The target is the core-binding (CB) domain-containing protein from Geobacillus sp. WSUCF-018B.

Target sequence: MMKNIEKDSLLLSQVIPYFHEWLKTRGMREATLRGYKMDINQFQKWLAARSNGPIFVNEINRQHIEGFVHYLTHERKCKPRTINRKINAMSTFFNFLKKKKIVEENPLEDFERVKVPDSERIYLTKEEIEAIIKSM

Starting minibinder sequence: SGEWAEHRSHFEQVKDLPPPEIAEFFREVFLQRRAAAGGRGGETDEQIEARARVLAQQIYDNVDQIAPYFDEQDAIIAAQ

The two are predicted to dock like this:
């Protein structure tokens, strides 16, 4: 009885530590790892404030993602680039869960990023662009 | 021109992907390049994976600047 619930209804709080351990094994820099931790914890906190009970990962859907982005945009007034980094972190997290068969779908699949206005955009020099290309 | 064509081909294959999928693509590319070079003095698997993730984030964040650069350079070369 409990085993079926754990497979199909794992709590967000239960899977986050697995994700953090997985990130460590992939050789990420500590600052990047900390950023992922902060972004995912913020999402968890937002969900917890709006939930009347435990948060099951398989119940997180596109509407929850849109609500979180709306919150970041209108209540927290985060810059678009900051919002997009958080979306990217969440997408990485749900791809991990999908790869582990914990969820069937990534609710951020094909989720459109927030438009970054020119005043916030980081412009690269031609040399910086060339360096990226040479790495490909 | 072979190196440019390869970079262009890789970019076209990944430009619409999210960062984890871009990273997986380049992880395989870098592993193949290491094997082709004989492996001596090369990066560890962990270093390759980390480099692929950095590159993936750079590409994803900057597609809108990288894509026109490829097109601009191709046009300049064709005009010569």
């Amino acid at each position: 009885m409990m085993k079926n619930i754990e497979k199909d209804s794992l709590l967000l709080s239960q899977v986050i530590p697995y994700f953090h351990e997985w990130l460590k094994t992939r050789g990420m820099r500590e600052a990047t790892l900390r950023g992922y931790k902060m972004d995912i914890n913020q999402f968890q906190k937002w969900l917890a404030a709006r939930s009347n009970g435990p948060i099951f990962v398989n119940e997180i859907n596109r509407q929850h993602i849109e609500g979180f982005v709306h919150y970041l945009t209108h209540e927290r007034k985060c810059k678009p680039r900051t919002i997009n980094r958080k979306i990217n972190a969440m997408s990485t997290f749900f791809n991990f869960l999908k790869k582990k068969k914990i969820v069937e779908e990534n609710p951020l699949e094909d989720f459109e990023r927030v438009k970054v206005p020119d005043s916030e955009r980081i412009y690269l020099t031609k040399e910086e662009i060339e360096a990226i290309i040479k790495s490909m | 021109s072979g190196e440019w064509a390869e970079h262009r081909s890789h970019f076209e294959q990944v430009k619409d992907l999210p960062p984890p999928e871009i990273a997986e693509f380049f992880r395989e590319v870098f592993l193949q390049r290491r094997a082709a070079a004989g492996g001596r003095g090369g990066e560890t698997d962990e270093q390759i994976e980390a480099r692929a993730r950095v590159l993936a984030q750079q590409i994803y964040d900057n597609v809108d600047q990288i894509a026109p650069y490829f097109d601009e350079q191709d046009a300049i070369i064709a005009a010569q």

The structures and binding effects described here may be plausible, but all are computed rather than measured.

## Variant 1

Q: Binder H7 packs against target I133, K134 and M136 and hydrogen-bonds to the I133 backbone. In the binder's third helix, R53 lies against the like-charged target R26, and Q57 grazes target N88. What does H7->K + R53->Y + Q57->E do?

A: The variant ranks higher and becomes the reference. The binder shifts, and K7 adds a hydrogen bond to the target's K134 backbone. Y53 packs against target G35 and M38 and hydrogen-bonds to R85, while E57 forms salt bridges with target R76, R85 and K86. Better charge matching probably helps, although E57 also sits near the acidic target D39.

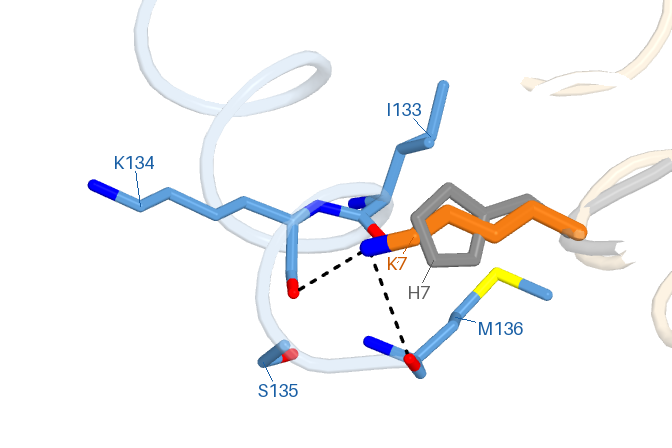
H7->K near target I133, K134, S135 and M136, with the old binder overlaid on the new pose, the old side chain gray, the new one orange and target residues blue. Here and below, any dashes link polar atoms that lie close in one sampled model; the discussion ignores those that don't recur across predictions.

## Variant 2

Q: Binder F26 rests on target M136, Y60 packs and hydrogen-bonds with target R81, and F70 contacts target I133. How does F26->L + Y60->I + F70->W fare?

A: Predicted affinity decreases, so the edits are dropped. W70 reaches both target I133 and M136, but L26 loses its contact and I60 only brushes target R81. The lost aromatic packing and hydrogen bond may outweigh the gain.

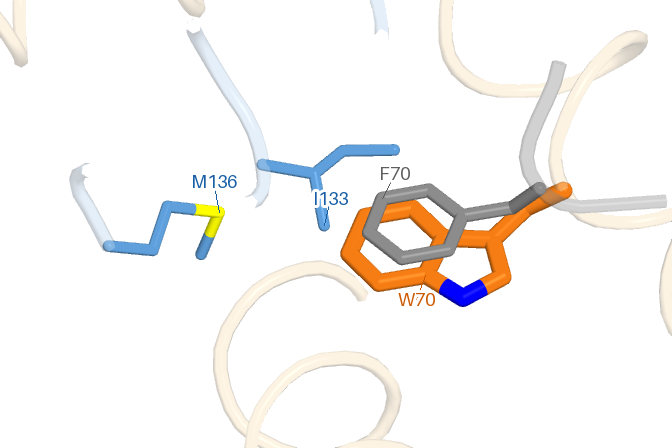
F70->W beside target I133 and M136.

## Variant 3

Q: Binder F26 contacts target M136, while V54 skims target Q42 and R76. What follows from F26->Y + V54->L?

A: This variant ranks far better and is the new reference. Y26 keeps the ring contact, and the longer L54 packs against target R76. Binder F11 and F70 also settle onto target M136. Fuller packing is a likely reason, though neither edit is tested alone.

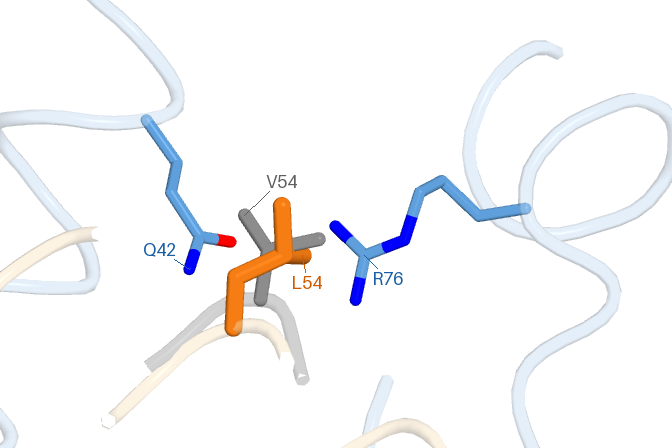
V54->L near target Q42 and R76.

## Variant 4

Q: Binder K7 hydrogen-bonds to the backbone of target I133 and K134, and Y26 touches target M136. Q65 lies against target Y123 and L124, bonding to the latter's backbone. What about K7->R + Y26->V + Q65->K?

A: It ranks far lower and is set aside. The model cannot place the binder reliably, so the new contacts are unknown. Conceivably valine is too short to reach target M136, or lysine is repelled by target R121.

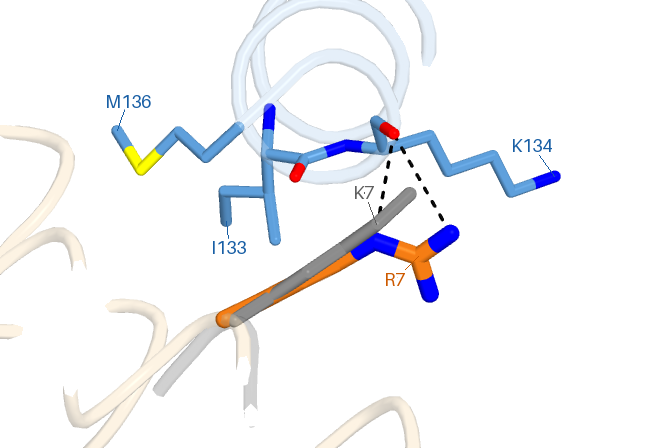
K7->R with target I133, K134 and M136.

## Variant 5

Q: Binder H10 and P19 have no stable target contacts, while Q65 holds target Y123 and L124. How does H10->Q + P19->E + Q65->E compare?

A: It is expected to be a stronger binder and takes over as the reference. E19, in the second helix, forms salt bridges with target R81 and R85. E65 preserves the glutamine's contacts, and Q10 grazes target M136. Extra negative charge plausibly suits this basic surface.

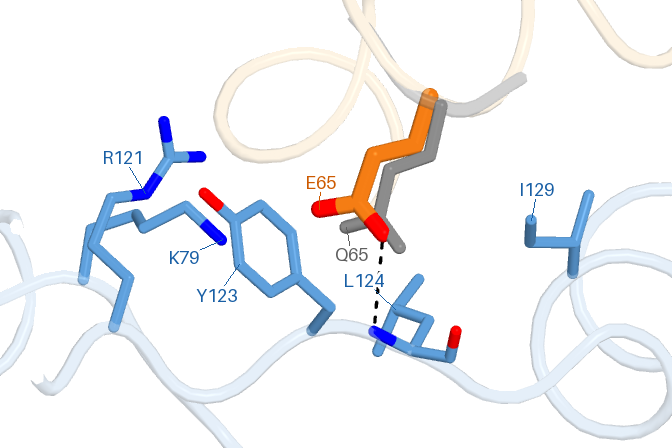
Q65->E among target K79, R121, Y123, L124 and I129.

## Variant 6

Q: Binder K7 bonds to the backbone of target I133 and K134, I59 brushes target I132 and M136, and D64 pairs with target R121. What is the effect of K7->W + I59->V + D64->Y?

A: The combination is computed to be strongly unfavorable, and the reference stays. W7 packs in the same area without the hydrogen bonds, Y64 gives up the salt bridge, and V59 remains marginal. Bulk seems a poor substitute for these polar links.

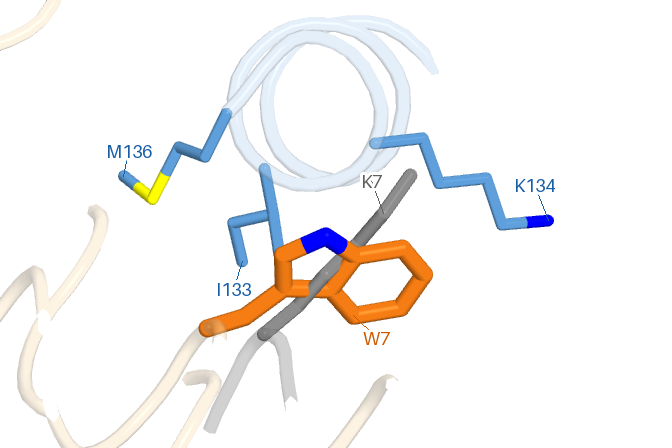
K7->W against target I133, K134 and M136.

## Variant 7

Q: Binder E19 pairs with target R81 and R85, and L54 now only skims target Q42 and R76. Y53 covers target G35, M38 and D39, hydrogen-bonding to D39 and R85. Where does E19->A + Y53->Q + L54->V rank?

A: Far lower, so it is not kept. A19 cannot form salt bridges, Q53 holds only target M38, and V54 hardly reaches target R76. Losing both links to target R85 may be part of the cost.

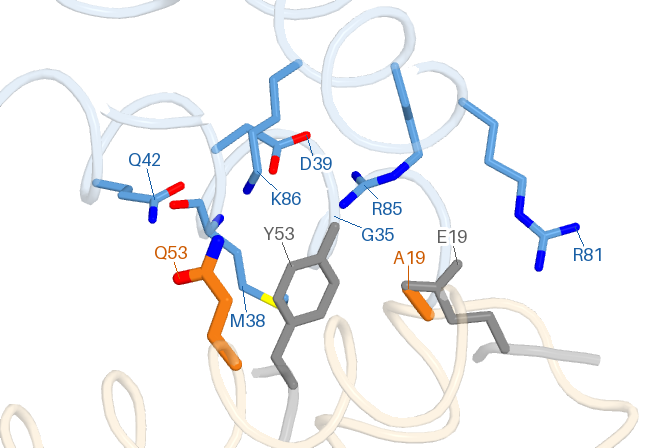
Y53->Q + E19->A around target G35, M38, D39, Q42, R81, R85 and K86.

## Variant 8

Q: Neither binder A23 nor V63 has a lasting target contact. What does A23->E + V63->R do?

A: Predicted affinity is essentially unchanged, and the reference stands. E23 gains a salt bridge with target R34, while R63 finds no partner. The gain may be offset as binder E49 loses target M38 and Y53 loses its bond to target R85.

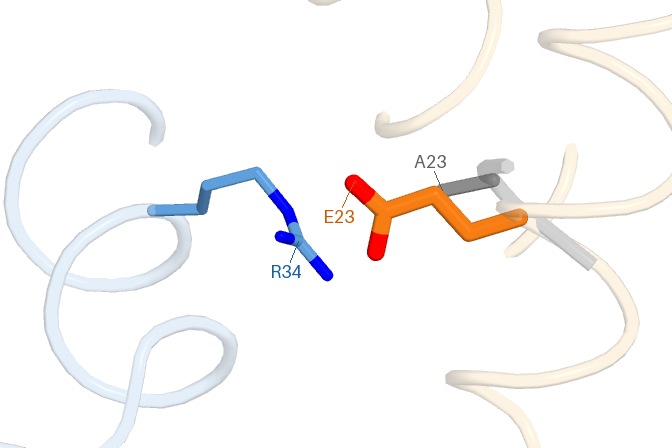
A23->E beside target R34.

## Variant 9

Q: Binder Y53 spans target G35, M38, D39 and R85. One helical turn away, E57 pairs with target R76, R85 and K86 and rests on T82. What happens with Y53->G + E57->S?

A: Predicted affinity decreases sharply, and both edits are discarded. G53 just grazes target M38, and S57 scarcely reaches target T82 and K86. The ring's packing and the charge pairing vanish together, probably explaining the drop. Glycine may also loosen the helix.

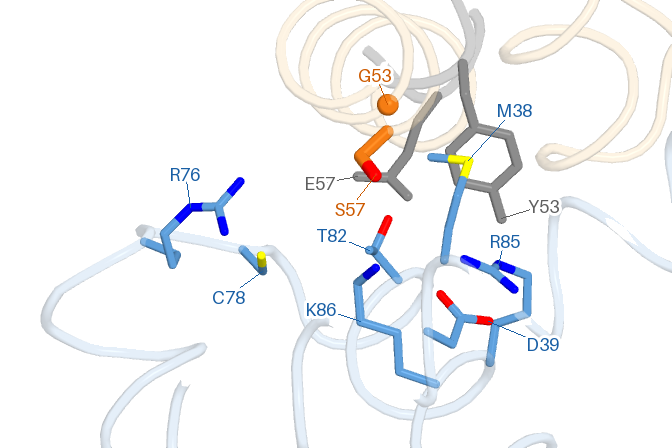
Y53->G + E57->S near target M38, D39, R76, C78, T82, R85 and K86.

## Variant 10

Q: Binder E43 sits in a loop without steady target contact, E57 engages target R76, R85 and K86, and Q73 brushes target K126. How does E43->L + E57->Q + Q73->M fare?

A: It ranks much worse and is dropped. L43 and M73 make no stable contacts. Q57 packs on target T82 and hydrogen-bonds to K86 but forms no salt bridges. Since glutamine resembles glutamate in shape, the missing charge is the likely problem.

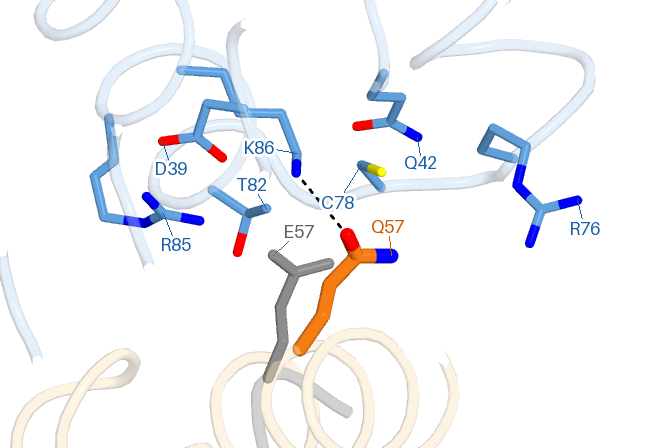
E57->Q among target D39, Q42, R76, C78, T82, R85 and K86.

## Variant 11

Q: Binder G2 and L31, in the first and second helices, have no steady partners on the target. What comes of G2->S + L31->K?

A: The pair is computed to be favorable, making this the reference. Neither new residue engages the target, and binder R27 comes near the like-charged target R34, so the contacts do not explain the gain.

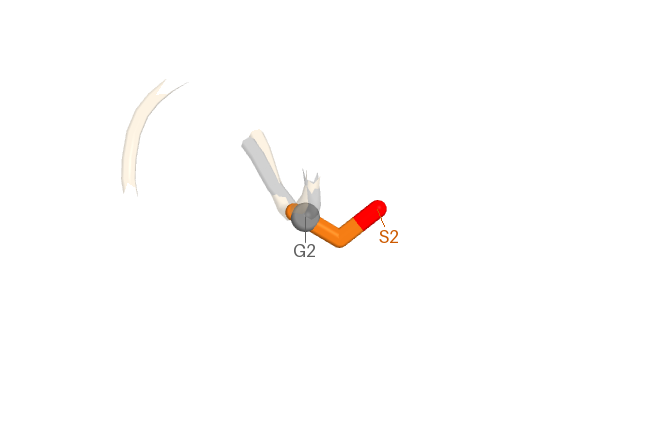
G2->S, with no target residue close enough to draw.

## Variant 12

Q: Binder E65 now pairs with target R121 as well as holding Y123 and L124, and I66 packs against target I132 and I133. What does E65->W + I66->Y do?

A: A much weaker binder is expected, so the reference is retained. W65 packs on target Y123 and I129, and Y66 adds I129 to its contacts. However, position 65 loses its salt bridge and backbone hydrogen bond, and binder D64 releases target R121. The added packing apparently cannot compensate.

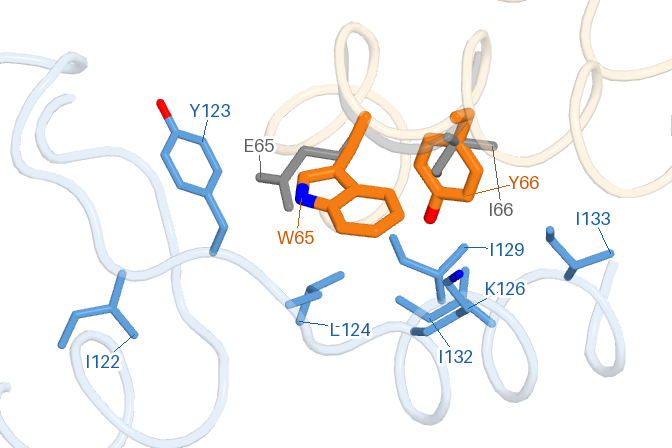
E65->W + I66->Y near target I122, Y123, L124, K126, I129, I132 and I133.

## Variant 13

Q: Binder E19 pairs with target R85, E49 pairs with target R34 and touches M38, and Y53 covers target G35, M38 and D39. How does E19->K + E49->H + Y53->A compare?

A: It ranks far lower and is abandoned. The binder moves, and none of the new residues keeps a stable contact. Removing the acids and the ring probably unseats it from this arginine-rich patch.

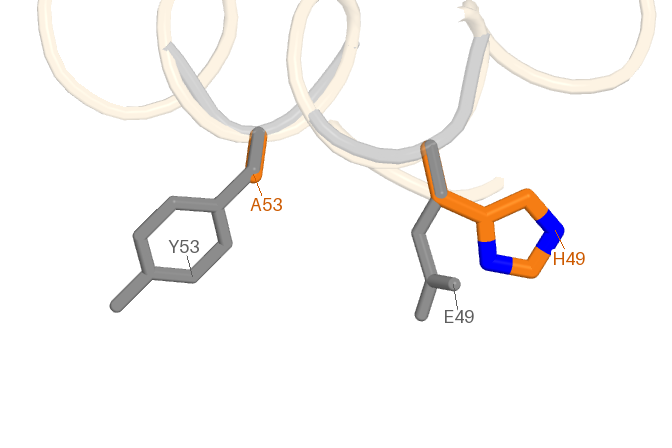
Y53->A + E49->H, with the old binder overlaid on the new pose and no target residue close enough to draw.

## Variant 14

Q: Binder Y53 hydrogen-bonds to target D39 and R85, L54 skims target Q42 and R76, and N62 rests on target L124. What follows from Y53->H + L54->W + N62->D?

A: Predicted affinity decreases steeply, leaving the reference in place. W54 reaches target I132 and D62 pairs with target K79, but H53 keeps only target M38. Histidine may be too short to reproduce tyrosine's hydrogen bonds.

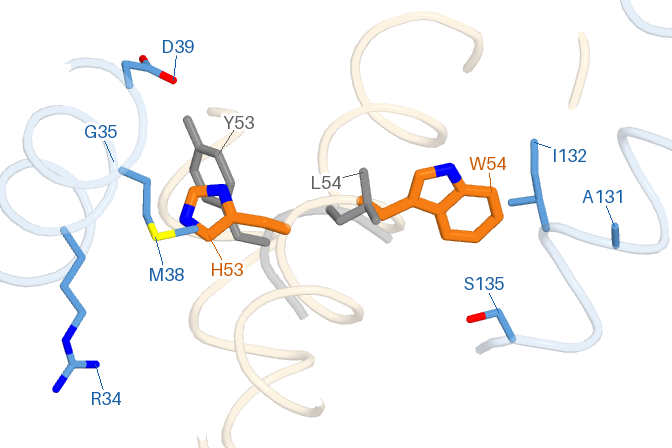
Y53->H + L54->W with target R34, G35, M38, D39, A131, I132 and S135.

## Variant 15

Q: Binder E57 pairs with target R76, R85 and K86, while I66 lies on target I132 and I133. Where does E57->Q + I66->W rank?

A: It ranks far worse and is not carried forward. W66 finds no additional partner, Q57 again lacks the salt bridges, and binder D64 loses target R121. This fits a need for charge at position 57, though the bulky tryptophan may share the blame.

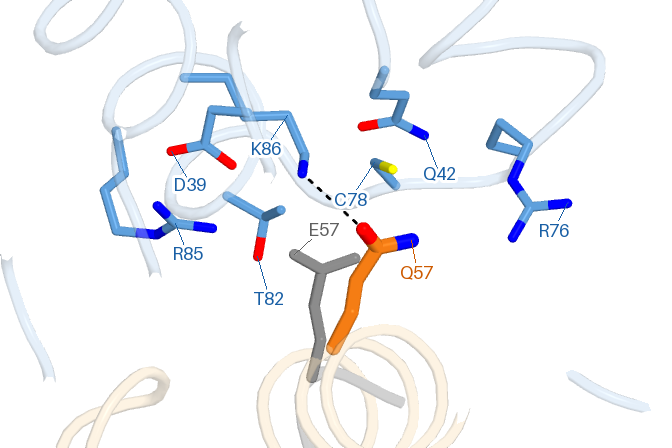
E57->Q surrounded by target D39, Q42, R76, C78, T82, R85 and K86.

## Variant 16

Q: Binder Y53 bonds to target D39 and R85, D61 hydrogen-bonds to target K79 and T82, and F70 packs against target I133 and M136. What is the effect of Y53->F + D61->I + F70->T?

A: These edits are computed to be highly unfavorable and are dropped. The pose changes, all three positions lose steady contact, and binder E57 parts from target R85 and K86. The missing hydroxyl, acid and ring could each contribute.

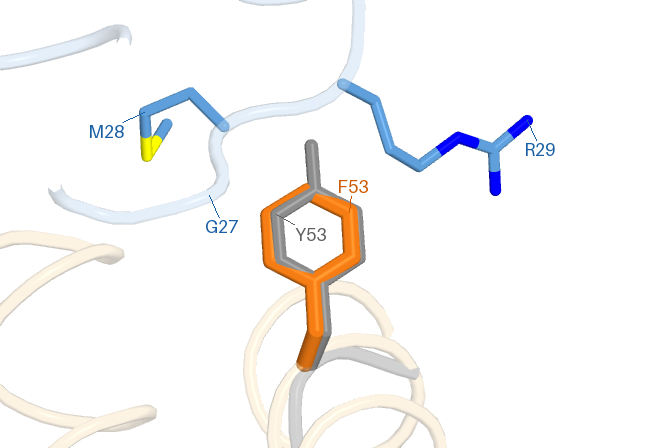
Y53->F near target G27, M28 and R29, with the old binder overlaid on the new pose.

## What the predictions favor

The best design is variant 11, which ranks far above the start. It carries G2->S + H7->K + H10->Q + P19->E + F26->Y + L31->K + R53->Y + V54->L + Q57->E + Q65->E.

Final sequence: SSEWAEKRSQFEQVKDLPEPEIAEFYREVFKQRRAAAGGRGGETDEQIEARAYLLAEQIYDNVDEIAPYFDEQDAIIAAQ

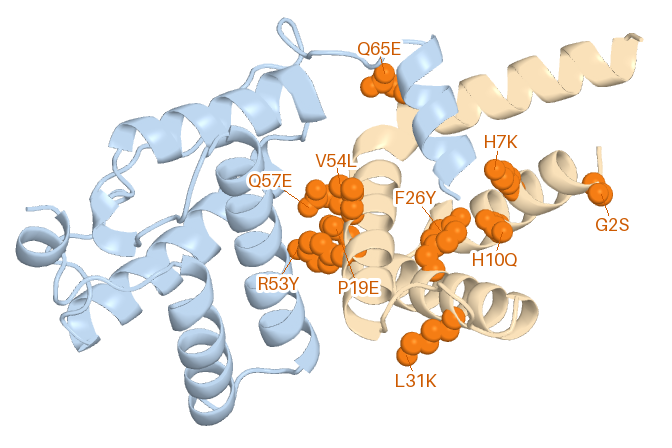
The whole final complex, with the target pale blue, the binder pale orange and side chains that differ from the start as orange spheres.

The binder's third helix carries most of the modelled interface. The predictions favor acids facing the target's basic residues: E57 at target R76, R85 and K86, E19 at R85, E49 at R34, and D64 and E65 at R121. They also favor tyrosine at binder position 53, with a ring to pack on target G35 and M38 and a hydroxyl for hydrogen bonding. Binder D61 supplies further hydrogen bonds at target K79 and T82.

The target's hydrophobic stretch of I129, I132, I133 and M136 appears to suit a compact I66 and the aromatic Y26, Y69 and F70, with binder K7 bonding to the adjacent target backbone.

Because edits always come in groups, these preferences are inferences. The predictions argue against neutralizing binder E57, replacing Y53, trading the polar contacts at positions 7, 64 and 65 for large rings, or enlarging I66. An added salt bridge or packing contact seems to offer little when established links are lost with it.